Engineer: Which surface does this minibinder cover on the target, a PKD domain-containing protein from Prevotellaceae?

The target sequence is: MTIDFDFTVAINDIAPGTVSIINKSKGGSQYEWTFEGGIPSTSNQQHPGTITFADGGEHKIHLRVFNGSKYEERTKTLTLQPPIQADF

The starting binder is: SVLRRIFYLIAVIIIQIGTFIQSMGVLMEDYMEAAKAAKKGSKAGAKEAKKTVKDMKNNTNNFLKQLRNTIKELKKAMKLYKKLKKLLQ

In silico complex, binder last:
């Protein structure tokens, strides 16, 4: 069993705060996601799709992958730019 | 503005579709690997192939749910835009 996932941040001007999640884990049977500050903030889907974050800054994305009673877990940090603000 | 929200929701729909295509690509690779093992007589491979088909169905259902929700929000925004446009005439 291997645990991994990727996330892709949408272009800020077009869909700010929209993040795609791709689960690359192998050999798992159940999934528990936590998206700190996200909407939704949790998921039990293998592929949760897109998550929206209202605020800029750091958000933790946590995945726990189960294979029966065994599990692996991994956390990655997503950093979003703040909303466009007045220059200078 | 309501117009900016409409374009935002259209962009989210495009991203949802792209994310679904990518996740189905991952599942297709998983299926092909499991099916290859099943052809060599692996019972674990055959079981994994059946599970992966179920995972594809679940992924599709989750994508459709997210898409429906976004389309619902888009319809609301479009209706509001038409109402506001009428009030400004």
């Amino acid at each position: 069993m291997t645990i991994d996932f990727d996330f892709t941040v949408a272009i800020n001007d077009i869909a700010p705060g929209t993040v795609s999640i791709i689960n690359k884990s192998k050999g798992g049977s159940q999934y528990e996601w936590t998206f700190e500050g996200g909407i939704p903030s949790t998921s039990n889907q293998q592929h949760p799709g897109t998550i929206t974050f209202a605020d800029g800054g750091e958000h933790k994305i946590h995945l726990r992958v189960f294979n029966g009673s065994k599990y692996e877990e991994r956390t990655k940090t997503l950093t979003l730019q703040p909303p466009i603000q007045a220059d200078f | 503005s309501v117009l900016r929200r409409i374009f935002y929701l259209i962009a989210v729909i495009i991203i949802q579709i792209g994310t679904f295509i990518q996740s189905m690509g991952v599942l297709m690779e998983d299926y092909m690997e499991a099916a290859k093992a099943a052809k060599k007589g692996s019972k674990a491979g055959a079981k994994e192939a059946k599970k992966t088909v179920k995972d594809m169905k679940n992924n599709t259902n989750n994508f459709l749910k997210q898409l429906r929700n976004t389309i619902k929000e888009l319809k609301k925004a479009m209706k509001l835009y038409k109402k506001l446009k009428k009030l400004l005439q």

Analyst: It covers several strands and their adjoining loops. Binder helix 1 crosses the target's Ile14, Thr18, Ser20, Ile22 and Lys26, while helix 2 follows the target from Gln45 to Thr50. All structures and changes in binding here are computed, not measured. The starting binder is our reference, and a swap carries forward only if predicted to improve it.

Engineer: With valine 26 to glycine in the binder, is the complex more or less stable?

Analyst: Less stable, by prediction. Val26 on helix 1 rests against the target's His47, and glycine has no side chain to maintain that contact.

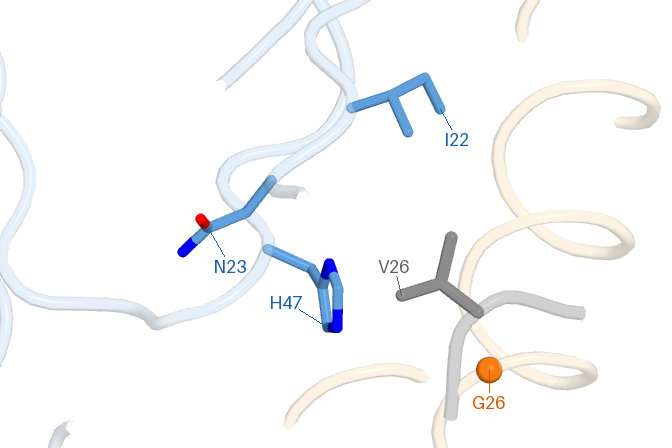
Valine 26 to glycine, with the old residue gray, the new one orange, and target Ile22, Asn23 and His47 blue. The close-ups each come from a single predicted structure, whose polar contacts are dashed; some don't hold up in repeat predictions, and the text doesn't count them.

Engineer: Is the binder improved by glutamine 66 to methionine?

Analyst: It appears not; predicted binding worsens greatly. Gln66 on helix 2 hydrogen-bonds to the target backbone at Pro48 and Thr50. Methionine touches target Gly49 and Thr50 but lacks the amide for those bonds.

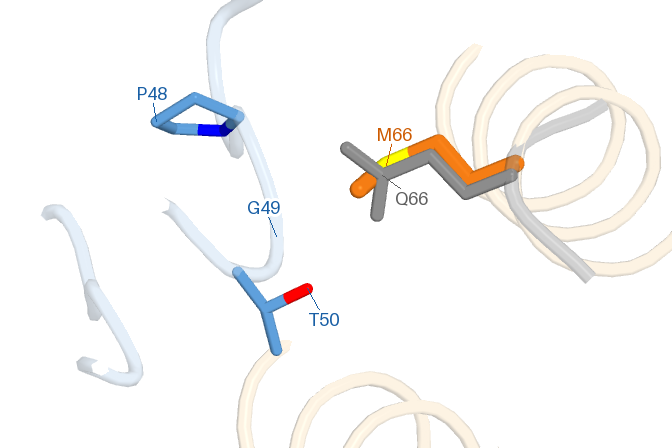
Glutamine 66 to methionine, with target Pro48, Gly49 and Thr50.

Engineer: Is the glutamine 22 to valine design predicted to bind better?

Analyst: No, predicted worse. Both side chains meet the target's Ile22 from helix 1, so the contacts leave this loss unexplained.

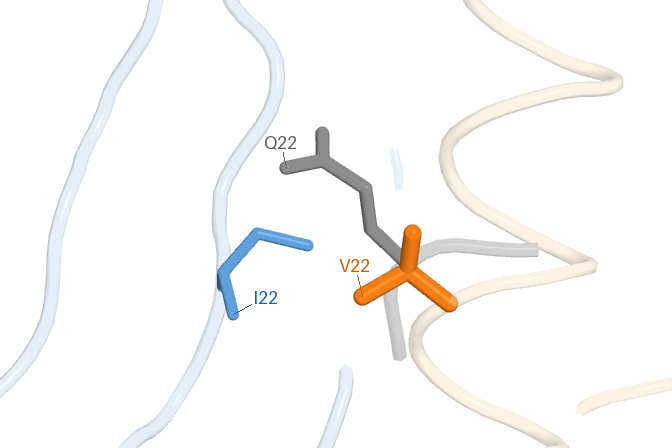
Glutamine 22 to valine, with target Ile22.

Engineer: What does aspartate 55 to tyrosine do to the complex's stability?

Analyst: It is predicted to fall sharply. On helix 2, tyrosine keeps aspartate's contact with target Gln46, reaches target Tyr31 and bonds to the target backbone at Ser29. However, binder Asn62 loses its hydrogen bond to the target's His47 backbone, perhaps because the ring nudges the helix.

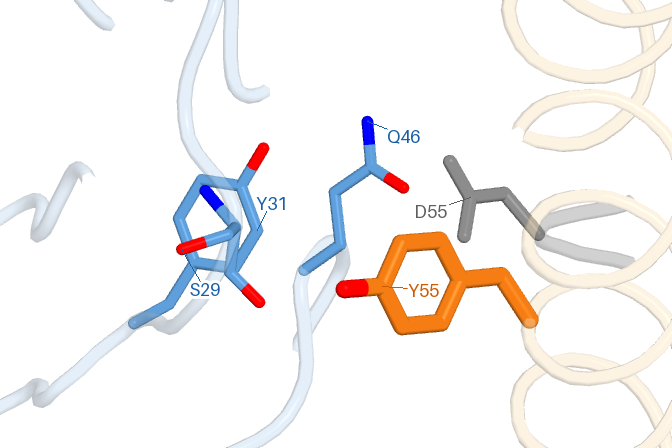
Aspartate 55 to tyrosine, with target Ser29, Tyr31 and Gln46.

Engineer: Does arginine 5 to tyrosine improve the binder?

Analyst: Apparently not; modelled binding worsens. Arg5, early in helix 1, has no lasting target contact, whereas tyrosine meets the target's Phe88. That added contact doesn't explain the decline.

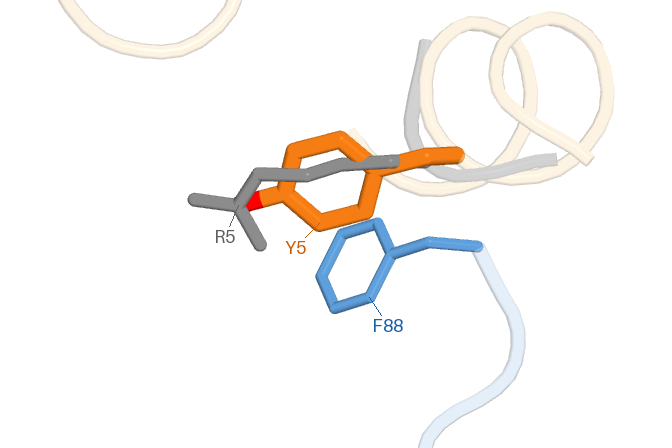
Arginine 5 to tyrosine, with target Phe88.

Engineer: Is alanine 11 to lysine expected to give the better binder?

Analyst: No, it is expected to be worse. Ala11 on helix 1 fits against the target's Ile14, while lysine touches the target's Ile11 instead. A long, charged side chain probably suits this nonpolar spot poorly.

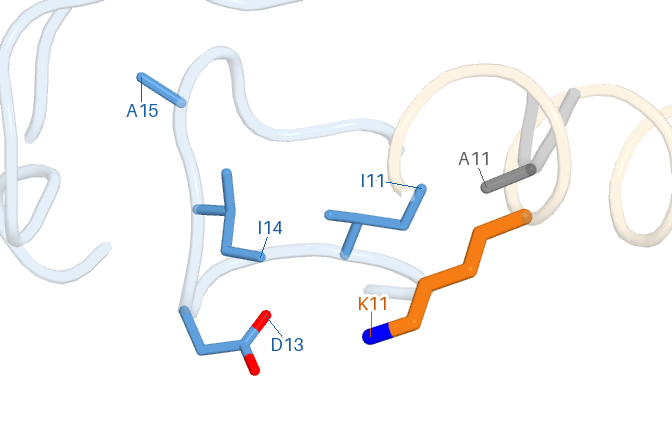
Alanine 11 to lysine, with target Ile11, Asp13, Ile14 and Ala15.

Engineer: Would asparagine 62 to arginine make the complex more or less stable?

Analyst: Much less stable, as modelled. Arginine keeps the bond from helix 2 to the target's His47 backbone, but lies against target Pro48 and Gly49 rather than Gln45. Binder Asp30 also loses its salt bridge to target Lys26, which may contribute.

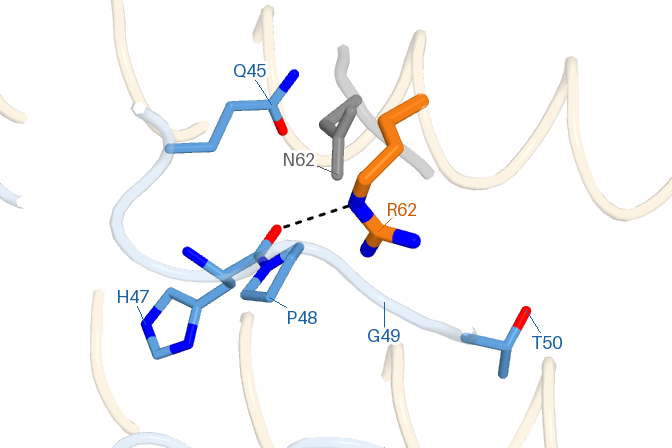
Asparagine 62 to arginine, with target Gln45, His47, Pro48 and Gly49.

Engineer: Does glutamine 66 to leucine help?

Analyst: It appears not; predicted binding is far worse. This design cannot be placed reliably on the target, so its contacts are uncertain. Like methionine, leucine cannot supply glutamine's hydrogen bonds to the target backbone, a plausible cause of both losses.

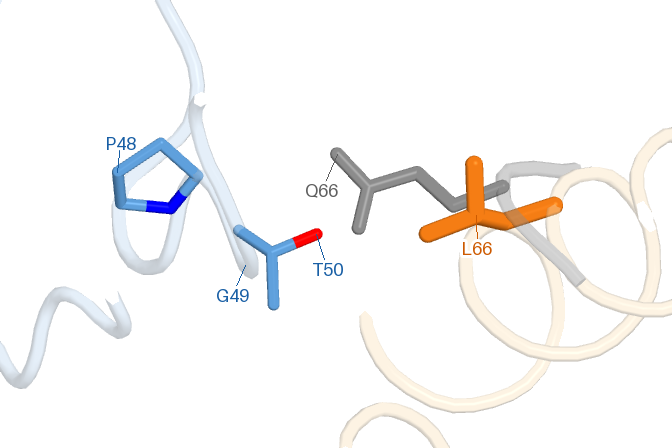
Glutamine 66 to leucine, overlaid on the reference pose, with target Pro48, Gly49 and Thr50.

Engineer: Is the leucine 27 to phenylalanine design the better binder?

Analyst: No, predicted far worse. Leu27 on helix 1 touches target His47, and phenylalanine adds target Gln46. Binder Gln16 gains a hydrogen bond to target Thr50, but binder Asn62 loses its bond to the His47 backbone, suggesting that the ring crowds this loop.

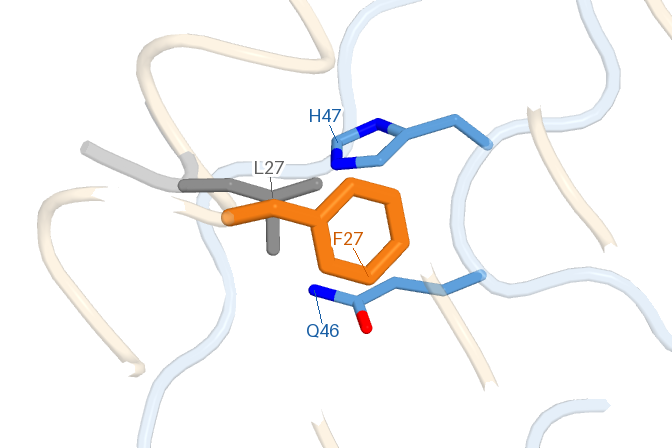
Leucine 27 to phenylalanine, with target Gln46 and His47.

Engineer: How stable is the complex with isoleucine 15 to phenylalanine?

Analyst: Less stable than the reference, by prediction. Ile15 on helix 1 covers target Ala10 and Thr18, and the ring extends to target Thr8, Val9, Val19 and Ser20. Binder Asn62 again loses its bond to the target backbone, possibly outweighing the broader coverage.

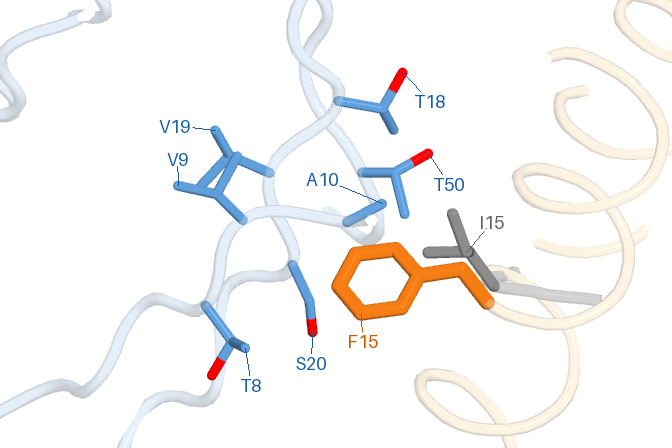
Isoleucine 15 to phenylalanine, with target Thr8, Ala10, Thr18 and Ser20.

Engineer: Is alanine 11 to serine an improvement?

Analyst: It seems not; computed binding worsens greatly. Like lysine, serine trades target Ile14 for target Ile11, and here binder Asn62 also loses its bond to target His47. Since serine is small, polarity may matter more than bulk.

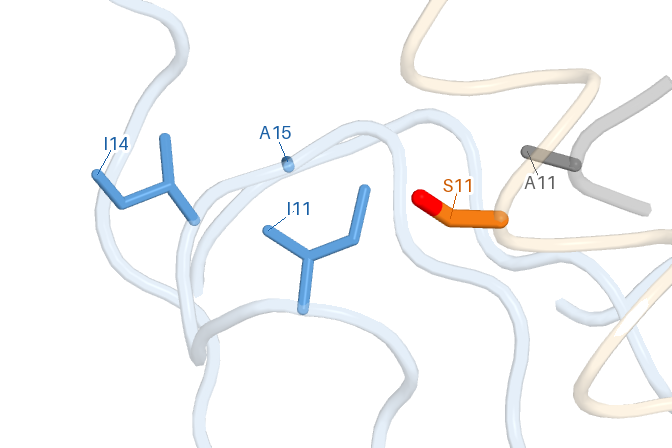
Alanine 11 to serine, with target Ile11, Ile14 and Ala15.

Engineer: Does aspartate 30 to serine make a better binder?

Analyst: No, a worse one is predicted. Asp30 on helix 1 pairs with the target's positively charged Lys26. Neutral serine cannot form that salt bridge and finds no consistent partner.

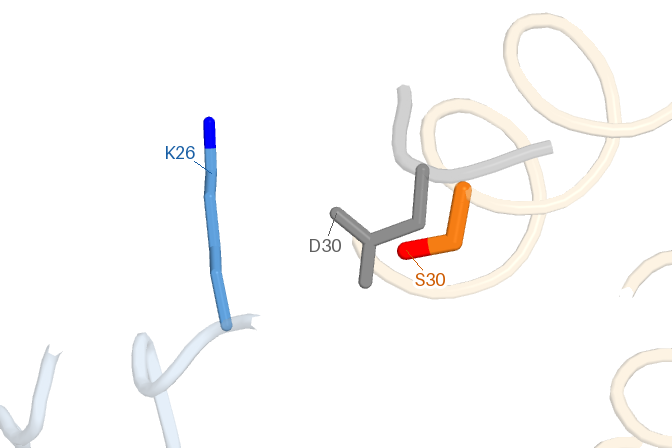
Aspartate 30 to serine, with target Lys26.

Engineer: Would asparagine 59 to serine raise or lower the complex's stability?

Analyst: Lower it, in the prediction. Asn59 on helix 2 leans on target His47, which the shorter serine hardly reaches. Binder Ser23 gains a hydrogen bond to that histidine, apparently without compensating.

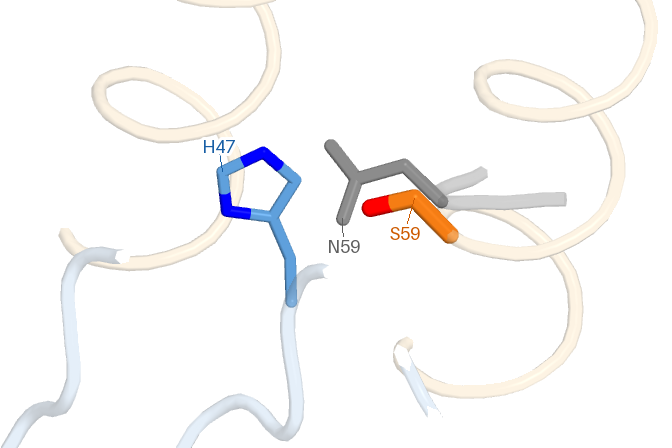
Asparagine 59 to serine, with target His47.

Engineer: Is the binder improved by asparagine 59 to proline?

Analyst: It appears not; predicted binding weakens. Proline still touches target His47, and binder Asn58 gains hydrogen bonds. But binder Leu27 leaves that histidine and binder Asn62 leaves target Gln45, perhaps because proline distorts helix 2.

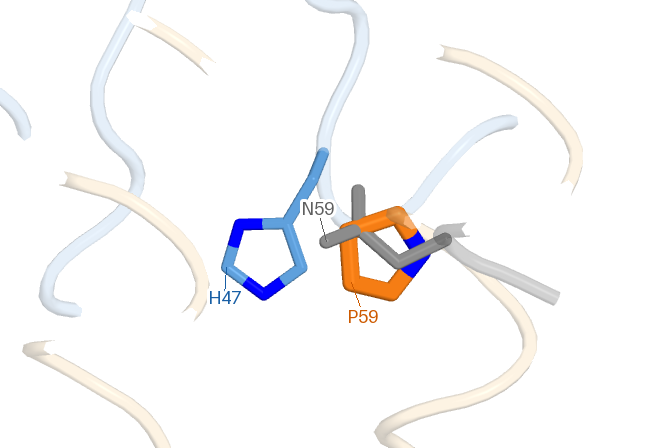
Asparagine 59 to proline, with target His47.

Engineer: Is the aspartate 55 to glycine design predicted to bind better?

Analyst: Yes, predicted better, and it becomes the reference. Aspartate presses against target Gln46, which glycine only grazes. Given the tyrosine result, this spot may prefer little bulk, although the contacts alone don't establish why.

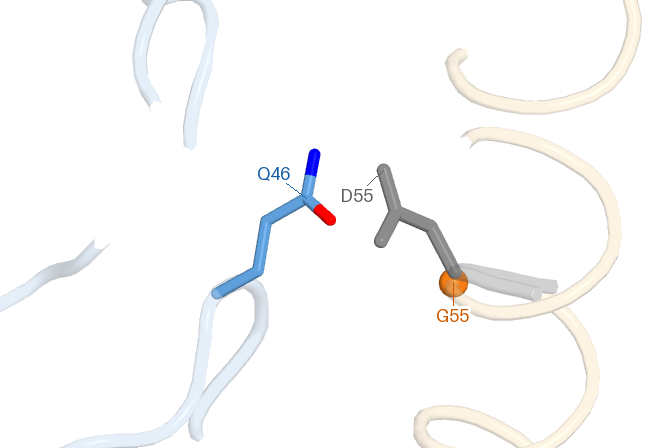
Aspartate 55 to glycine, with target Gln46.

Engineer: With Gly55 in the binder, does isoleucine 15 to arginine make the complex more or less stable?

Analyst: Far less stable, as computed. Arginine still meets target Ala10 and Thr18, adding hydrogen bonds to target Thr8 and Ser20 and the backbone of Val9 and Ala10. Yet the binder shifts and its Asn62 leaves target Gln45. Like phenylalanine, arginine may be too large here.

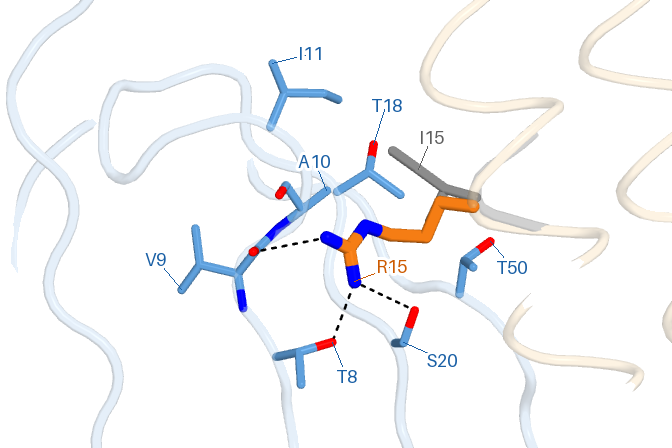
Isoleucine 15 to arginine, with target Thr8, Val9, Ala10, Thr18 and Ser20.

Engineer: Does aspartate 30 to glutamine improve on the reference?

Analyst: Apparently not; modelled binding worsens. A hydrogen bond to target Gln46 replaces the salt bridge to target Lys26, and contacts rearrange along helix 1. With both neutral replacements faring worse, the charge probably matters.

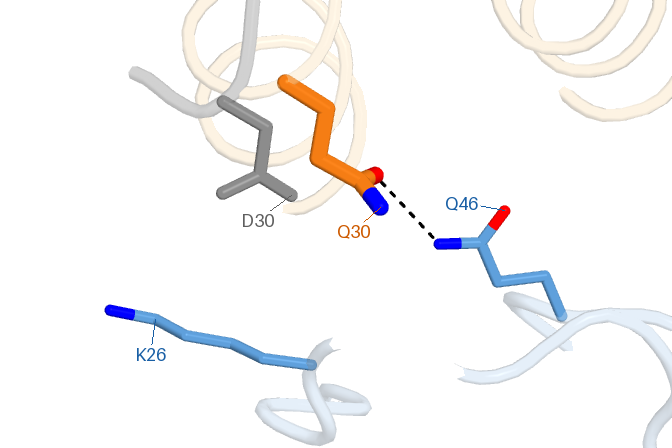
Aspartate 30 to glutamine, with target Lys26 and Gln46.

Engineer: Is threonine 19 to isoleucine expected to give the better binder?

Analyst: No, predicted far worse. Thr19 on helix 1 hydrogen-bonds to target Ser20 and nestles against target Gly49 and Thr50. The isoleucine design has no dependable placement, so losing the hydroxyl is only a likely explanation.

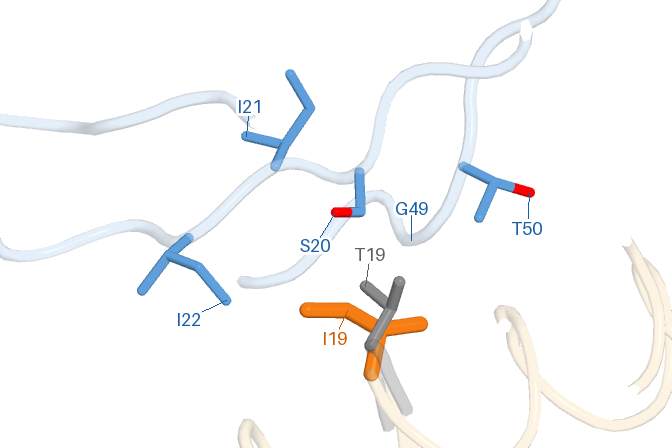
Threonine 19 to isoleucine, with target Ser20, Gly49 and Thr50.

Engineer: With serine 23 to glutamine, is the complex more or less stable?

Analyst: More stable, by prediction, so this becomes the reference. Ser23 on helix 1 touches only target His47. The longer glutamine hydrogen-bonds to that histidine and the target's Asn23 backbone, and contacts target Ile22, plausibly tying the two stretches together. Binder Glu48 and Lys51 gain bonds to the target's Gly27 backbone, and binder Asn58 to target Gln45, though binder Gln16, Val26 and Asn62 lose packing contacts.

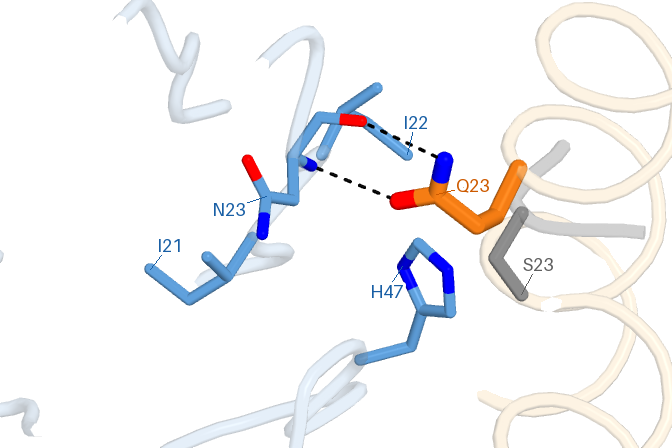
Serine 23 to glutamine, with target Ile21, Ile22, Asn23 and His47.

Engineer: Which design is best overall?

Analyst: The one carrying aspartate 55 to glycine and serine 23 to glutamine. It is predicted to bind far better than the start, with a confidently modelled interface.

Its sequence is: SVLRRIFYLIAVIIIQIGTFIQQMGVLMEDYMEAAKAAKKGSKAGAKEAKKTVKGMKNNTNNFLKQLRNTIKELKKAMKLYKKLKKLLQ

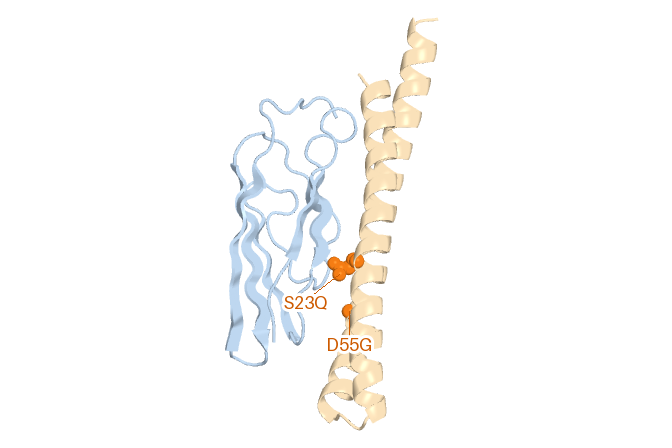
The final complex, with the target pale blue, the binder pale orange, and the changed residues as orange spheres.

Engineer: What does this target want from a binder?

Analyst: On helix 1, the predictions favor a small nonpolar Ala11 against target Ile14 and a medium, branched Ile15 against target Thr18. Further along, they favor Thr19's hydroxyl for target Ser20, Gln22 beside target Ile22, Gln23's long amide between target Asn23 and His47, Leu27 against that histidine, and Asp30's negative charge for target Lys26.

On helix 2, they favor minimal bulk at position 55, Asn59 against target His47, and the amides of Asn62 and Gln66 bonding to the target backbone at His47, Pro48 and Thr50.

They disfavor hydrophobic replacements at binder positions 19 and 66, polar ones at 11, neutral ones at 30, glycine at 26, and larger side chains at 15, 27, 55 and 62. Extra contacts often accompany weaker predicted binding when an existing hydrogen bond or salt bridge is lost.